Scientist: The target is an SHSP domain-containing protein from the Parcubacteria group: MPDYSLEFLRPESHSEIPWLTRSDEGELAVDVYETDKAIFVKTAIAGVKPENLSLSLTHDMLTIKGKRYDEETEKRNYLCQECHWGAFSRTIILPAEINVTKAEAIFRGGILSIKLPKTKGGNIKLKVEED

The starting nanobody, numbered sequentially along its chain, is: QVQLVESVGGLVQPGDSLRLSCAASGPRVYLNEGAWFRQVPGKEREFVSHISNDGRTNYADSVEGRFTISRDSAKRTVYLQMNTLAPEDTAAYYCAASAWVLDEDGTLRYQLSWGQGTLVTVSS

The predicted pose of the binder on its target:
């Protein structure tokens, strides 16, 4: 069996729009850049275990979701509480169609780096005239 | 490289139950999301069920209420409990899973893998 993209793990749902993060989720800060052949996404994610970091990708959209748990259970009185604990997410609408099956992601040293190769034929707007 | 090892399927009668499992093999694997698909020969592969890393589940309309997807992160295994099986459930069942894999250099790589498929036959 060939590897399939993350897009095939679930059907697209119309009941939830990924960029609407109105719950208690934190919005993840990202860098997005491109070259002729690929789109890149980079973000720093401190304190996240791999089992709590999830990527979802379609031909034009990337969602990064995760949870940052405070594993200490001792009762405490906060003197300052500025870290975000709990769920976070970010949805990125991509400027071009990508080849989902060739997407790559690595996580090292708290840095998530994602490479999204573009499809042959370039940007999404190049396909509109031919439909 | 993450390989997914599926349980053996089987031949069952209408109304029976069957549980499929799909274990991620390989060292240093952190299972993330899981899914099941099925394919009748000559037809396109269709979605059956999905479980996200936070435990939310989704089902195709044709199986909702009868099938249950679950995950055991410690065993790195995804399950599909299939109840009230009918002849139309006859298909090759494929698991899919995403996982983080830790390389020797300390780099985690996100991988999507598919099982080889297991046949479930429900007699007509």

Colleague: Every structure and effect here is computed, and none has been confirmed by experiment.

Scientist: What does D54Q+W100F do to the interaction with the target?

Colleague: It is predicted to loosen it drastically, leaving no reliable placement. Binder Asp54 in CDR2 has no lasting contact, but Trp100 in CDR3 nestles among target Pro50, Leu53, Leu55, Ile106, Phe107 and Leu112 and hydrogen-bonds to the backbone. Phenylalanine is smaller and lacks the ring NH, which may explain the loss.

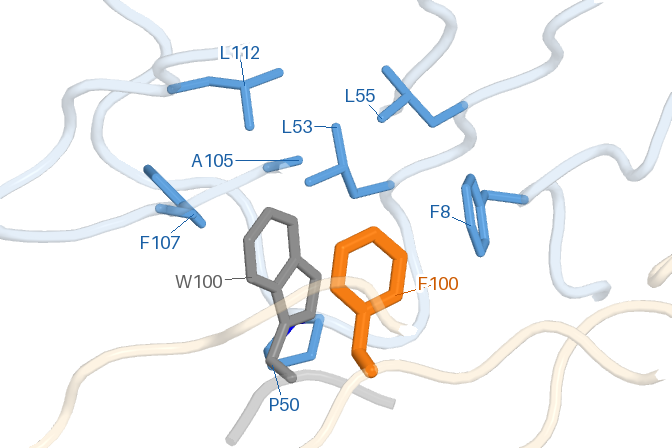
W100F near target Pro50, Leu53, Leu55 and Phe107, with the old side chain gray, the new one orange and target residues blue. Only one of the repeated predictions is pictured each time, with dashes for its possible hydrogen bonds; the description keeps to bonds found in a majority of the models.

Scientist: Which direction does binding move with Y30D+T107D?

Colleague: Sharply downward in the prediction, with no dependable pose. Binder Tyr30 in CDR1 ordinarily rests on target Pro50, while Thr107 in CDR3 touches target Ile106 and hydrogen-bonds to Arg108. Aspartate might seem a good partner for that arginine, but both mutations put charge where there was packing.

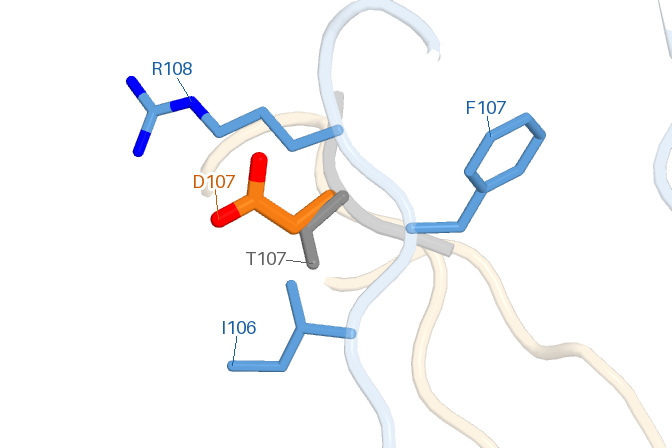
T107D beside target Ile106, Phe107 and Arg108.

Scientist: What's the effect of N32D+L108Y?

Colleague: Positive, as modelled. In CDR1, Asp32 trades asparagine's hydrogen bond to the target Leu53 backbone for bonds to Ser54 and the Leu55 backbone. Binder Asn53 also gains one to the target Glu51 backbone. In CDR3, Tyr108 keeps leucine's contacts with target Pro50 and Phe107. The richer polar network may be what helps, and this pair becomes the current lead.

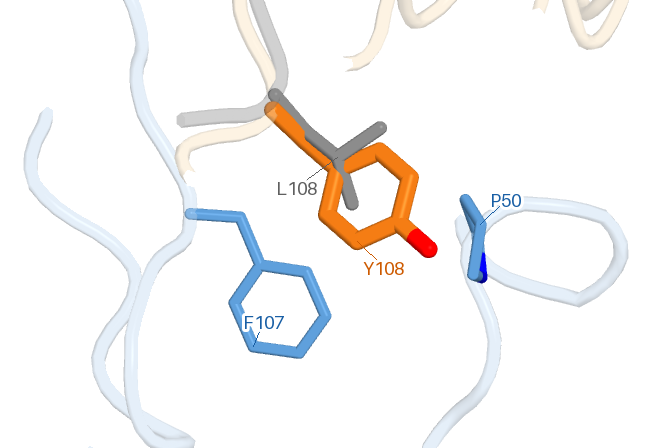
L108Y beside target Pro50 and Phe107.

Scientist: How does R56L+S98V affect the interaction?

Colleague: It loosens it, by the prediction. Leu56 removes a CDR2 positive charge near target Arg10 and Lys65, and Val98 in CDR3 newly reaches target Leu6 and Leu9. Both sound helpful, but binder Asp32 and Asn53 lose their bonds to the target backbone. That may outweigh the gains, which include a bond from Asn53 to target Ser54.

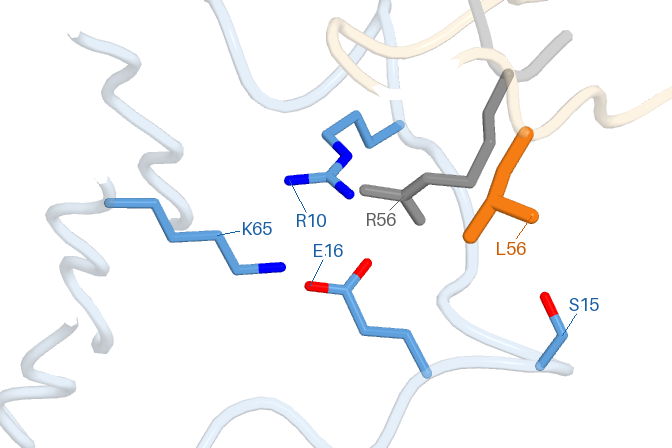
R56L with target Arg10, Ser15, Glu16 and Lys65.

Scientist: Which way does binding go with Y108R+R109K?

Colleague: Steeply downward in the model, which cannot place this mutant with confidence. Binder Tyr108 normally lies against target Pro50 and Phe107, and Arg109 against target Ile106. Lysine preserves the charge at 109, so I suspect the arginine introduced at the nonpolar patch, though the two aren't separated.

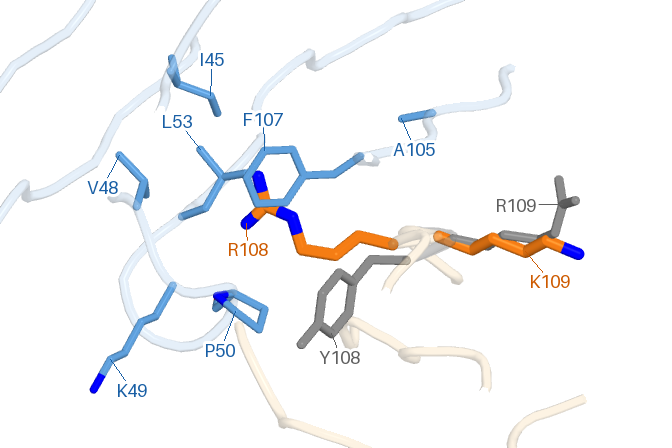
Y108R+R109K laid onto the earlier pose, near target Pro50, Ala105 and Phe107.

Scientist: What's the verdict on Y30W+Y108K?

Colleague: Strongly negative for predicted binding, and the pose becomes uncertain. Both binder tyrosines contact target Pro50. Tryptophan may be too bulky at 30, but this is also another positive charge at 108, suggesting that target Pro50 and Phe107 prefer a hydrophobic neighbor.

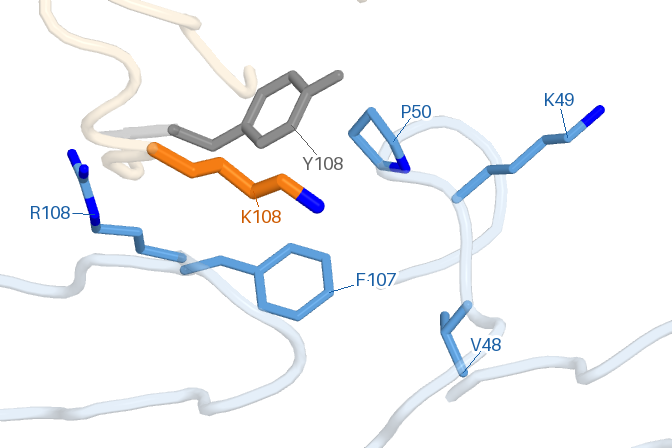
Y108K laid onto the earlier pose, near target Pro50, Phe107 and Arg108.

Scientist: What happens to the interaction with E33K+Y108L?

Colleague: It is predicted to tighten. In CDR1, binder Glu33 gives up a salt bridge with target Arg10, but Lys33 hydrogen-bonds to target Ser54 and Ser56 and touches Leu9. Its long, flexible chain seems well suited to reaching those hydroxyls. Binder 108 returns to leucine with the same contacts, so the current lead is now the starting design plus N32D+E33K.

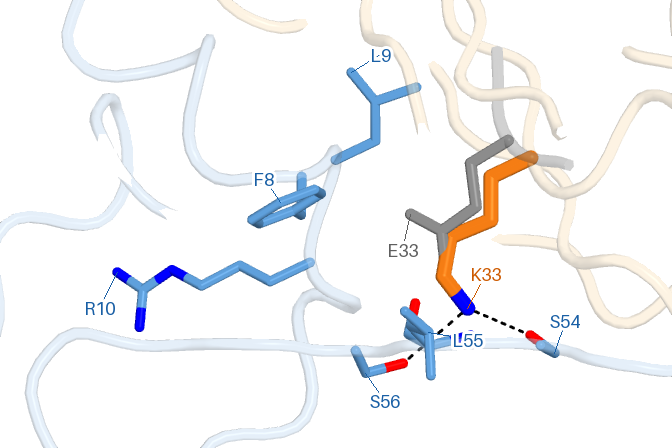
E33K near target Leu9, Arg10, Ser54 and Ser56.

Scientist: Where does A97P+T107S take binding?

Colleague: Downward, as computed. Binder 97, at the base of CDR3, makes no lasting contact as either residue. Ser107 lacks threonine's methyl group and keeps target Arg108 but loses Ile106, as does binder Trp100. Thinner packing could be responsible, or proline could be distorting the loop.

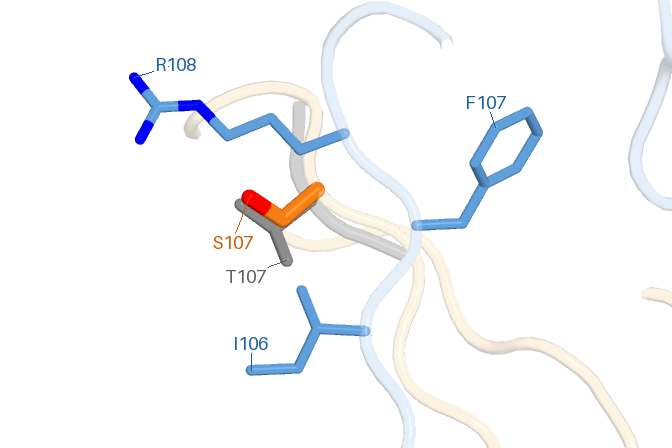
T107S beside target Ile106, Phe107 and Arg108.

Scientist: How would you sum up A97S+Y110R?

Colleague: Very negative in the prediction, with no trustworthy arrangement. Binder Tyr110 in CDR3 links two target strands: it lies against Leu55, hydrogen-bonds to that residue's backbone, and pairs its own backbone with Ala105. Arginine probably fits this partly nonpolar site poorly, although Ser97 could contribute from outside the interface.

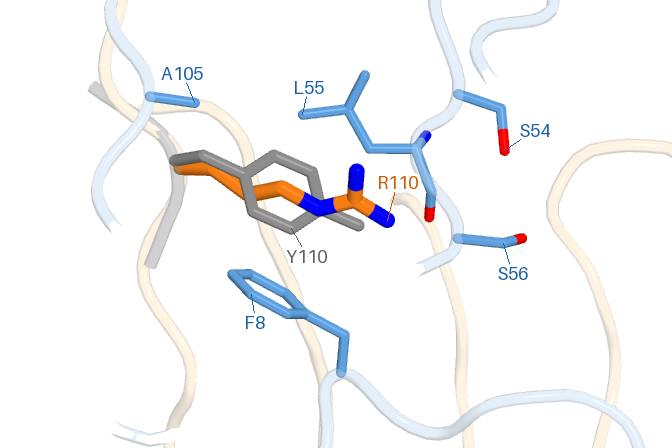
Y110R laid onto the earlier pose, near target Phe8, Leu55 and Ala105.

Scientist: What does K33Y+W100F do to the interaction?

Colleague: It loosens it severely in the model, and no convincing complex emerges. Tyrosine replaces the binder lysine bonded to target Ser54 and Ser56, while phenylalanine again replaces the tryptophan in the hydrophobic pocket. Both mutants containing W100F fare badly, which points to tryptophan's importance without isolating it.

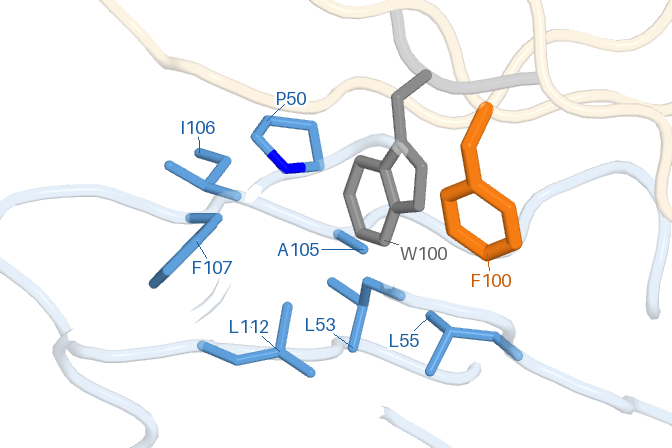
W100F among target Pro50, Leu53, Leu55, Ile106, Phe107 and Leu112.

Scientist: Which direction does binding take with D32K+N58G?

Colleague: Far downward, the prediction says. Binder Lys32 bonds to the backbone of target Pro50, Glu51 and Leu53, replacing aspartate's bonds to Ser54 and Leu55. Binder Lys33, Asn53 and Tyr110 each lose a hydrogen bond too, while position 58 in CDR2 stays out of contact. Swapping an acceptor for a long donor seems to upset the surrounding network.

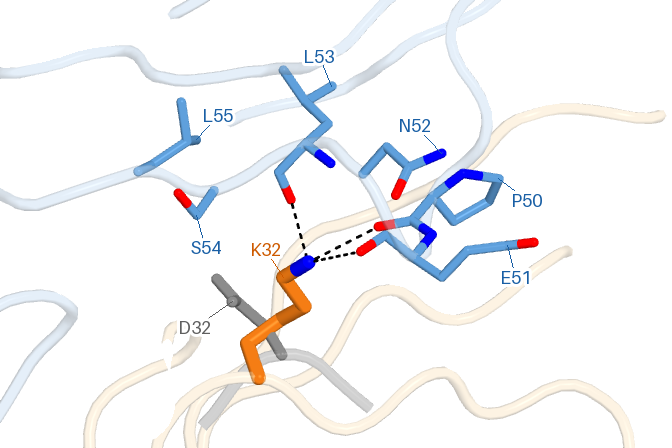
D32K along target Pro50, Glu51, Leu53, Ser54 and Leu55.

Scientist: And the effect of G34P+A97G?

Colleague: Heavily negative, as modelled, and the contacts don't explain it. Binder Pro34 in CDR1 has no steady partner, Gly97 only grazes target Phe8, and framework Lys75 gains a bond to the target Glu51 backbone. Proline restricts a backbone and glycine frees it, so the loops may be less well supported.

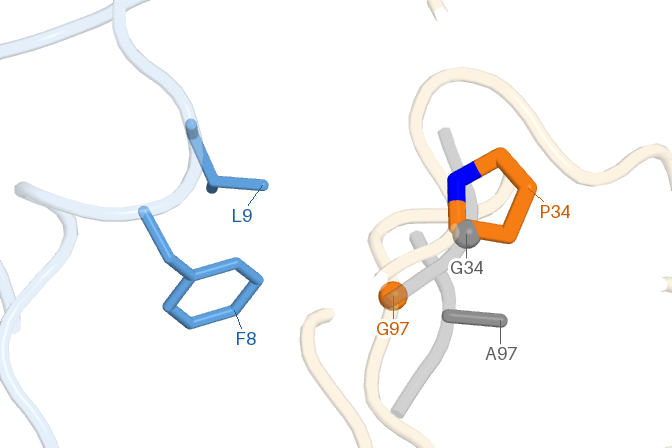
G34P+A97G near target Phe8 and Leu9.

Scientist: How does the interaction respond to D32H+R56I?

Colleague: It is predicted to loosen greatly, with the binder's position left unresolved. Isoleucine removes the binder's positive charge near target Lys65, but histidine puts a bulkier, largely neutral ring where Asp32 bonds to target Ser54 and Leu55. Either could hurt, since earlier mutants at both positions also fall behind.

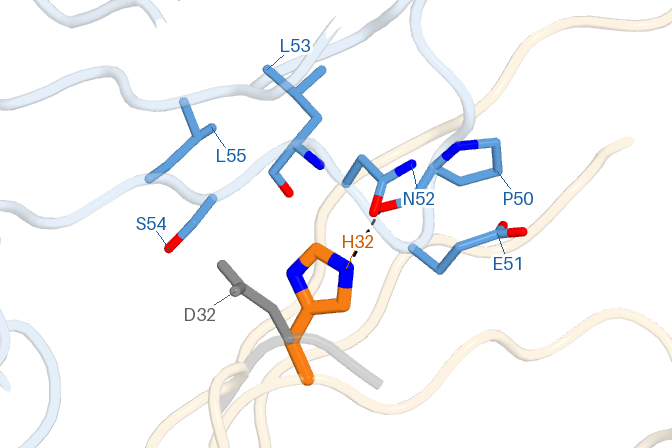
D32H near target Leu53, Ser54 and Leu55.

Scientist: Which way does A96S+L102E move binding?

Colleague: Upward, by the prediction, making this the current lead. Binder Ser96, at the base of CDR3, touches target Phe8 where alanine had no steady contact. Position 102 stays clear of the target, and binder Thr107 loses target Ile106. A closer fit to the Phe8 helix may help, as may a more polar CDR3, but the contacts cannot apportion credit.

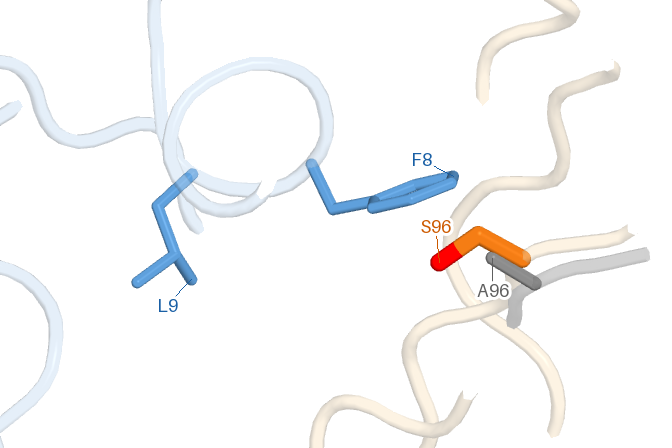
A96S beside target Phe8 and Leu9.

Scientist: How about Y30F+Y110F?

Colleague: Negative, as computed. Each binder ring loses only its hydroxyl. Phe30 still meets target Pro50, and Phe110 keeps its contact with target Leu55 and its backbone pairing with Ala105. The hydrogen bond to the Leu55 backbone disappears, however, suggesting that Tyr110's hydroxyl matters.

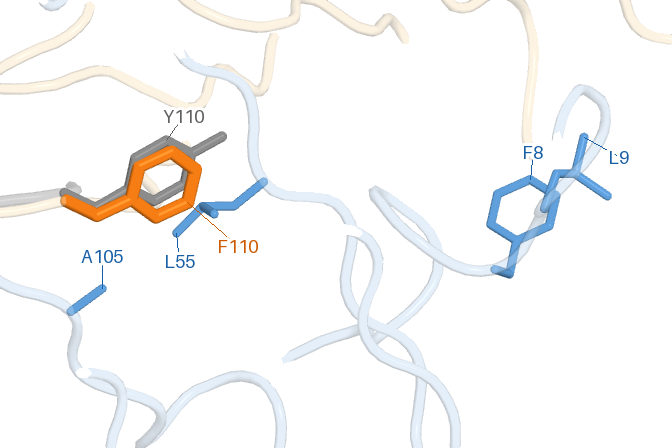
Y110F near target Phe8, Leu55 and Ala105.

Scientist: What does L108W+R109F do to the interaction?

Colleague: It loosens it in the model. Binder Trp108 keeps target Pro50 and Phe107, Phe109 keeps Ile106, and Tyr110 adds contact with Ala105. Yet binder Tyr30 leaves target Pro50, and Asn53 loses target Glu51 and Ser54. The bulky rings may nudge the other loops out of place.

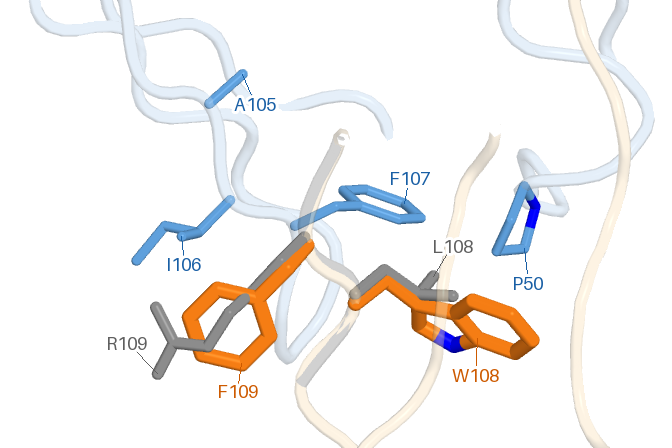
L108W+R109F near target Pro50, Ala105, Ile106 and Phe107.

Scientist: Where does binding go with Y30V+A35N?

Colleague: Downward, in the prediction. Binder Val30 still touches target Pro50 and adds Glu51, but Asn35 in CDR1 loses alanine's contact with target Phe8. Binder Lys33 and Leu112 lose that ring too, and Asn53 leaves target Ser54. A larger, polar side chain may disturb the seat for Phe8.

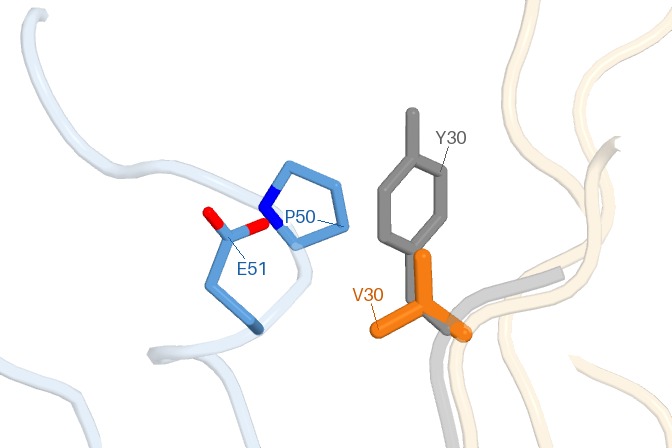
Y30V beside target Pro50 and Glu51.

Scientist: What's the overall effect of R109Q+L112F?

Colleague: Negative for predicted binding. Binder Gln109 merely brushes target Ala105 and Ile106, whereas arginine rested against Ile106. In CDR3, Phe112 keeps target Phe8 but loses Ser5. Framework Phe47 gains target Arg10 while binder Asn53 loses target Ser54. Leucine's branched shape and arginine's long chain may simply fit better.

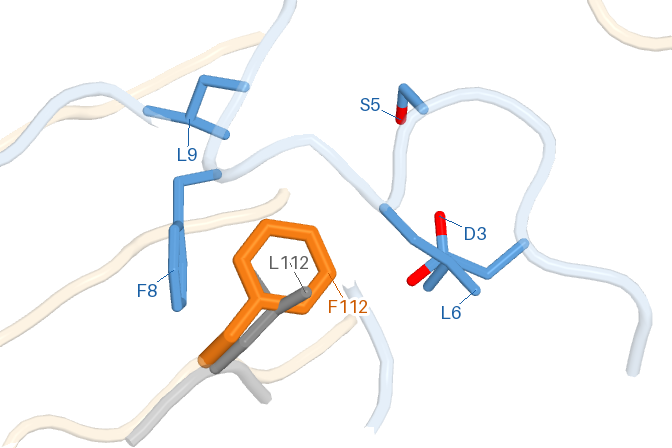
L112F near target Ser5, Leu6, Phe8 and Leu9.

Scientist: Which design comes out best?

Colleague: The one carrying N32D+E33K+A96S+L102E, with a confidently modelled interface and far better predicted binding than the start. Its sequence is: QVQLVESVGGLVQPGDSLRLSCAASGPRVYLDKGAWFRQVPGKEREFVSHISNDGRTNYADSVEGRFTISRDSAKRTVYLQMNTLAPEDTAAYYCSASAWVEDEDGTLRYQLSWGQGTLVTVSS

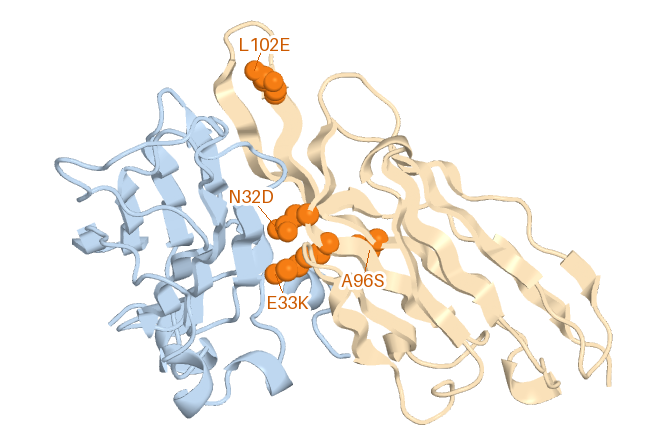
The final complex, with the target pale blue, the binder pale orange and side chains that differ from the start as orange spheres.

Scientist: What does this target want from a binder?

Colleague: The mutations come in pairs, so individual preferences are inferences. The predictions favor a hydrophobic CDR3 anchor: Trp100 in the pocket lined by target Leu53, Leu55 and Phe107, an uncharged leucine or tyrosine at 108 against target Pro50 and Phe107, and Tyr110 with its hydroxyl reaching the target Leu55 backbone. Binder Thr107 and Arg109 flank these along the target's Ala105 to Arg108 strand, and Tyr30 covers target Pro50.

They also favor a short acceptor, Asp32, beside a long donor, Lys33, facing target Ser54 to Ser56, with binder Asn53 bonding to the target Glu51 backbone. Target Phe8 appears to suit small neighbors, binder Ala35, Ser96 and Ser98, bordered by Phe37 and Leu112.

They argue against shrinking binder Trp100, placing positive charge at 32, 108 or 110, adding bulky rings at 108 and 109 together, and introducing proline or glycine at the loop bases. A new contact seems worth little if it costs the hydrogen bonds around target Ser54 and Leu55.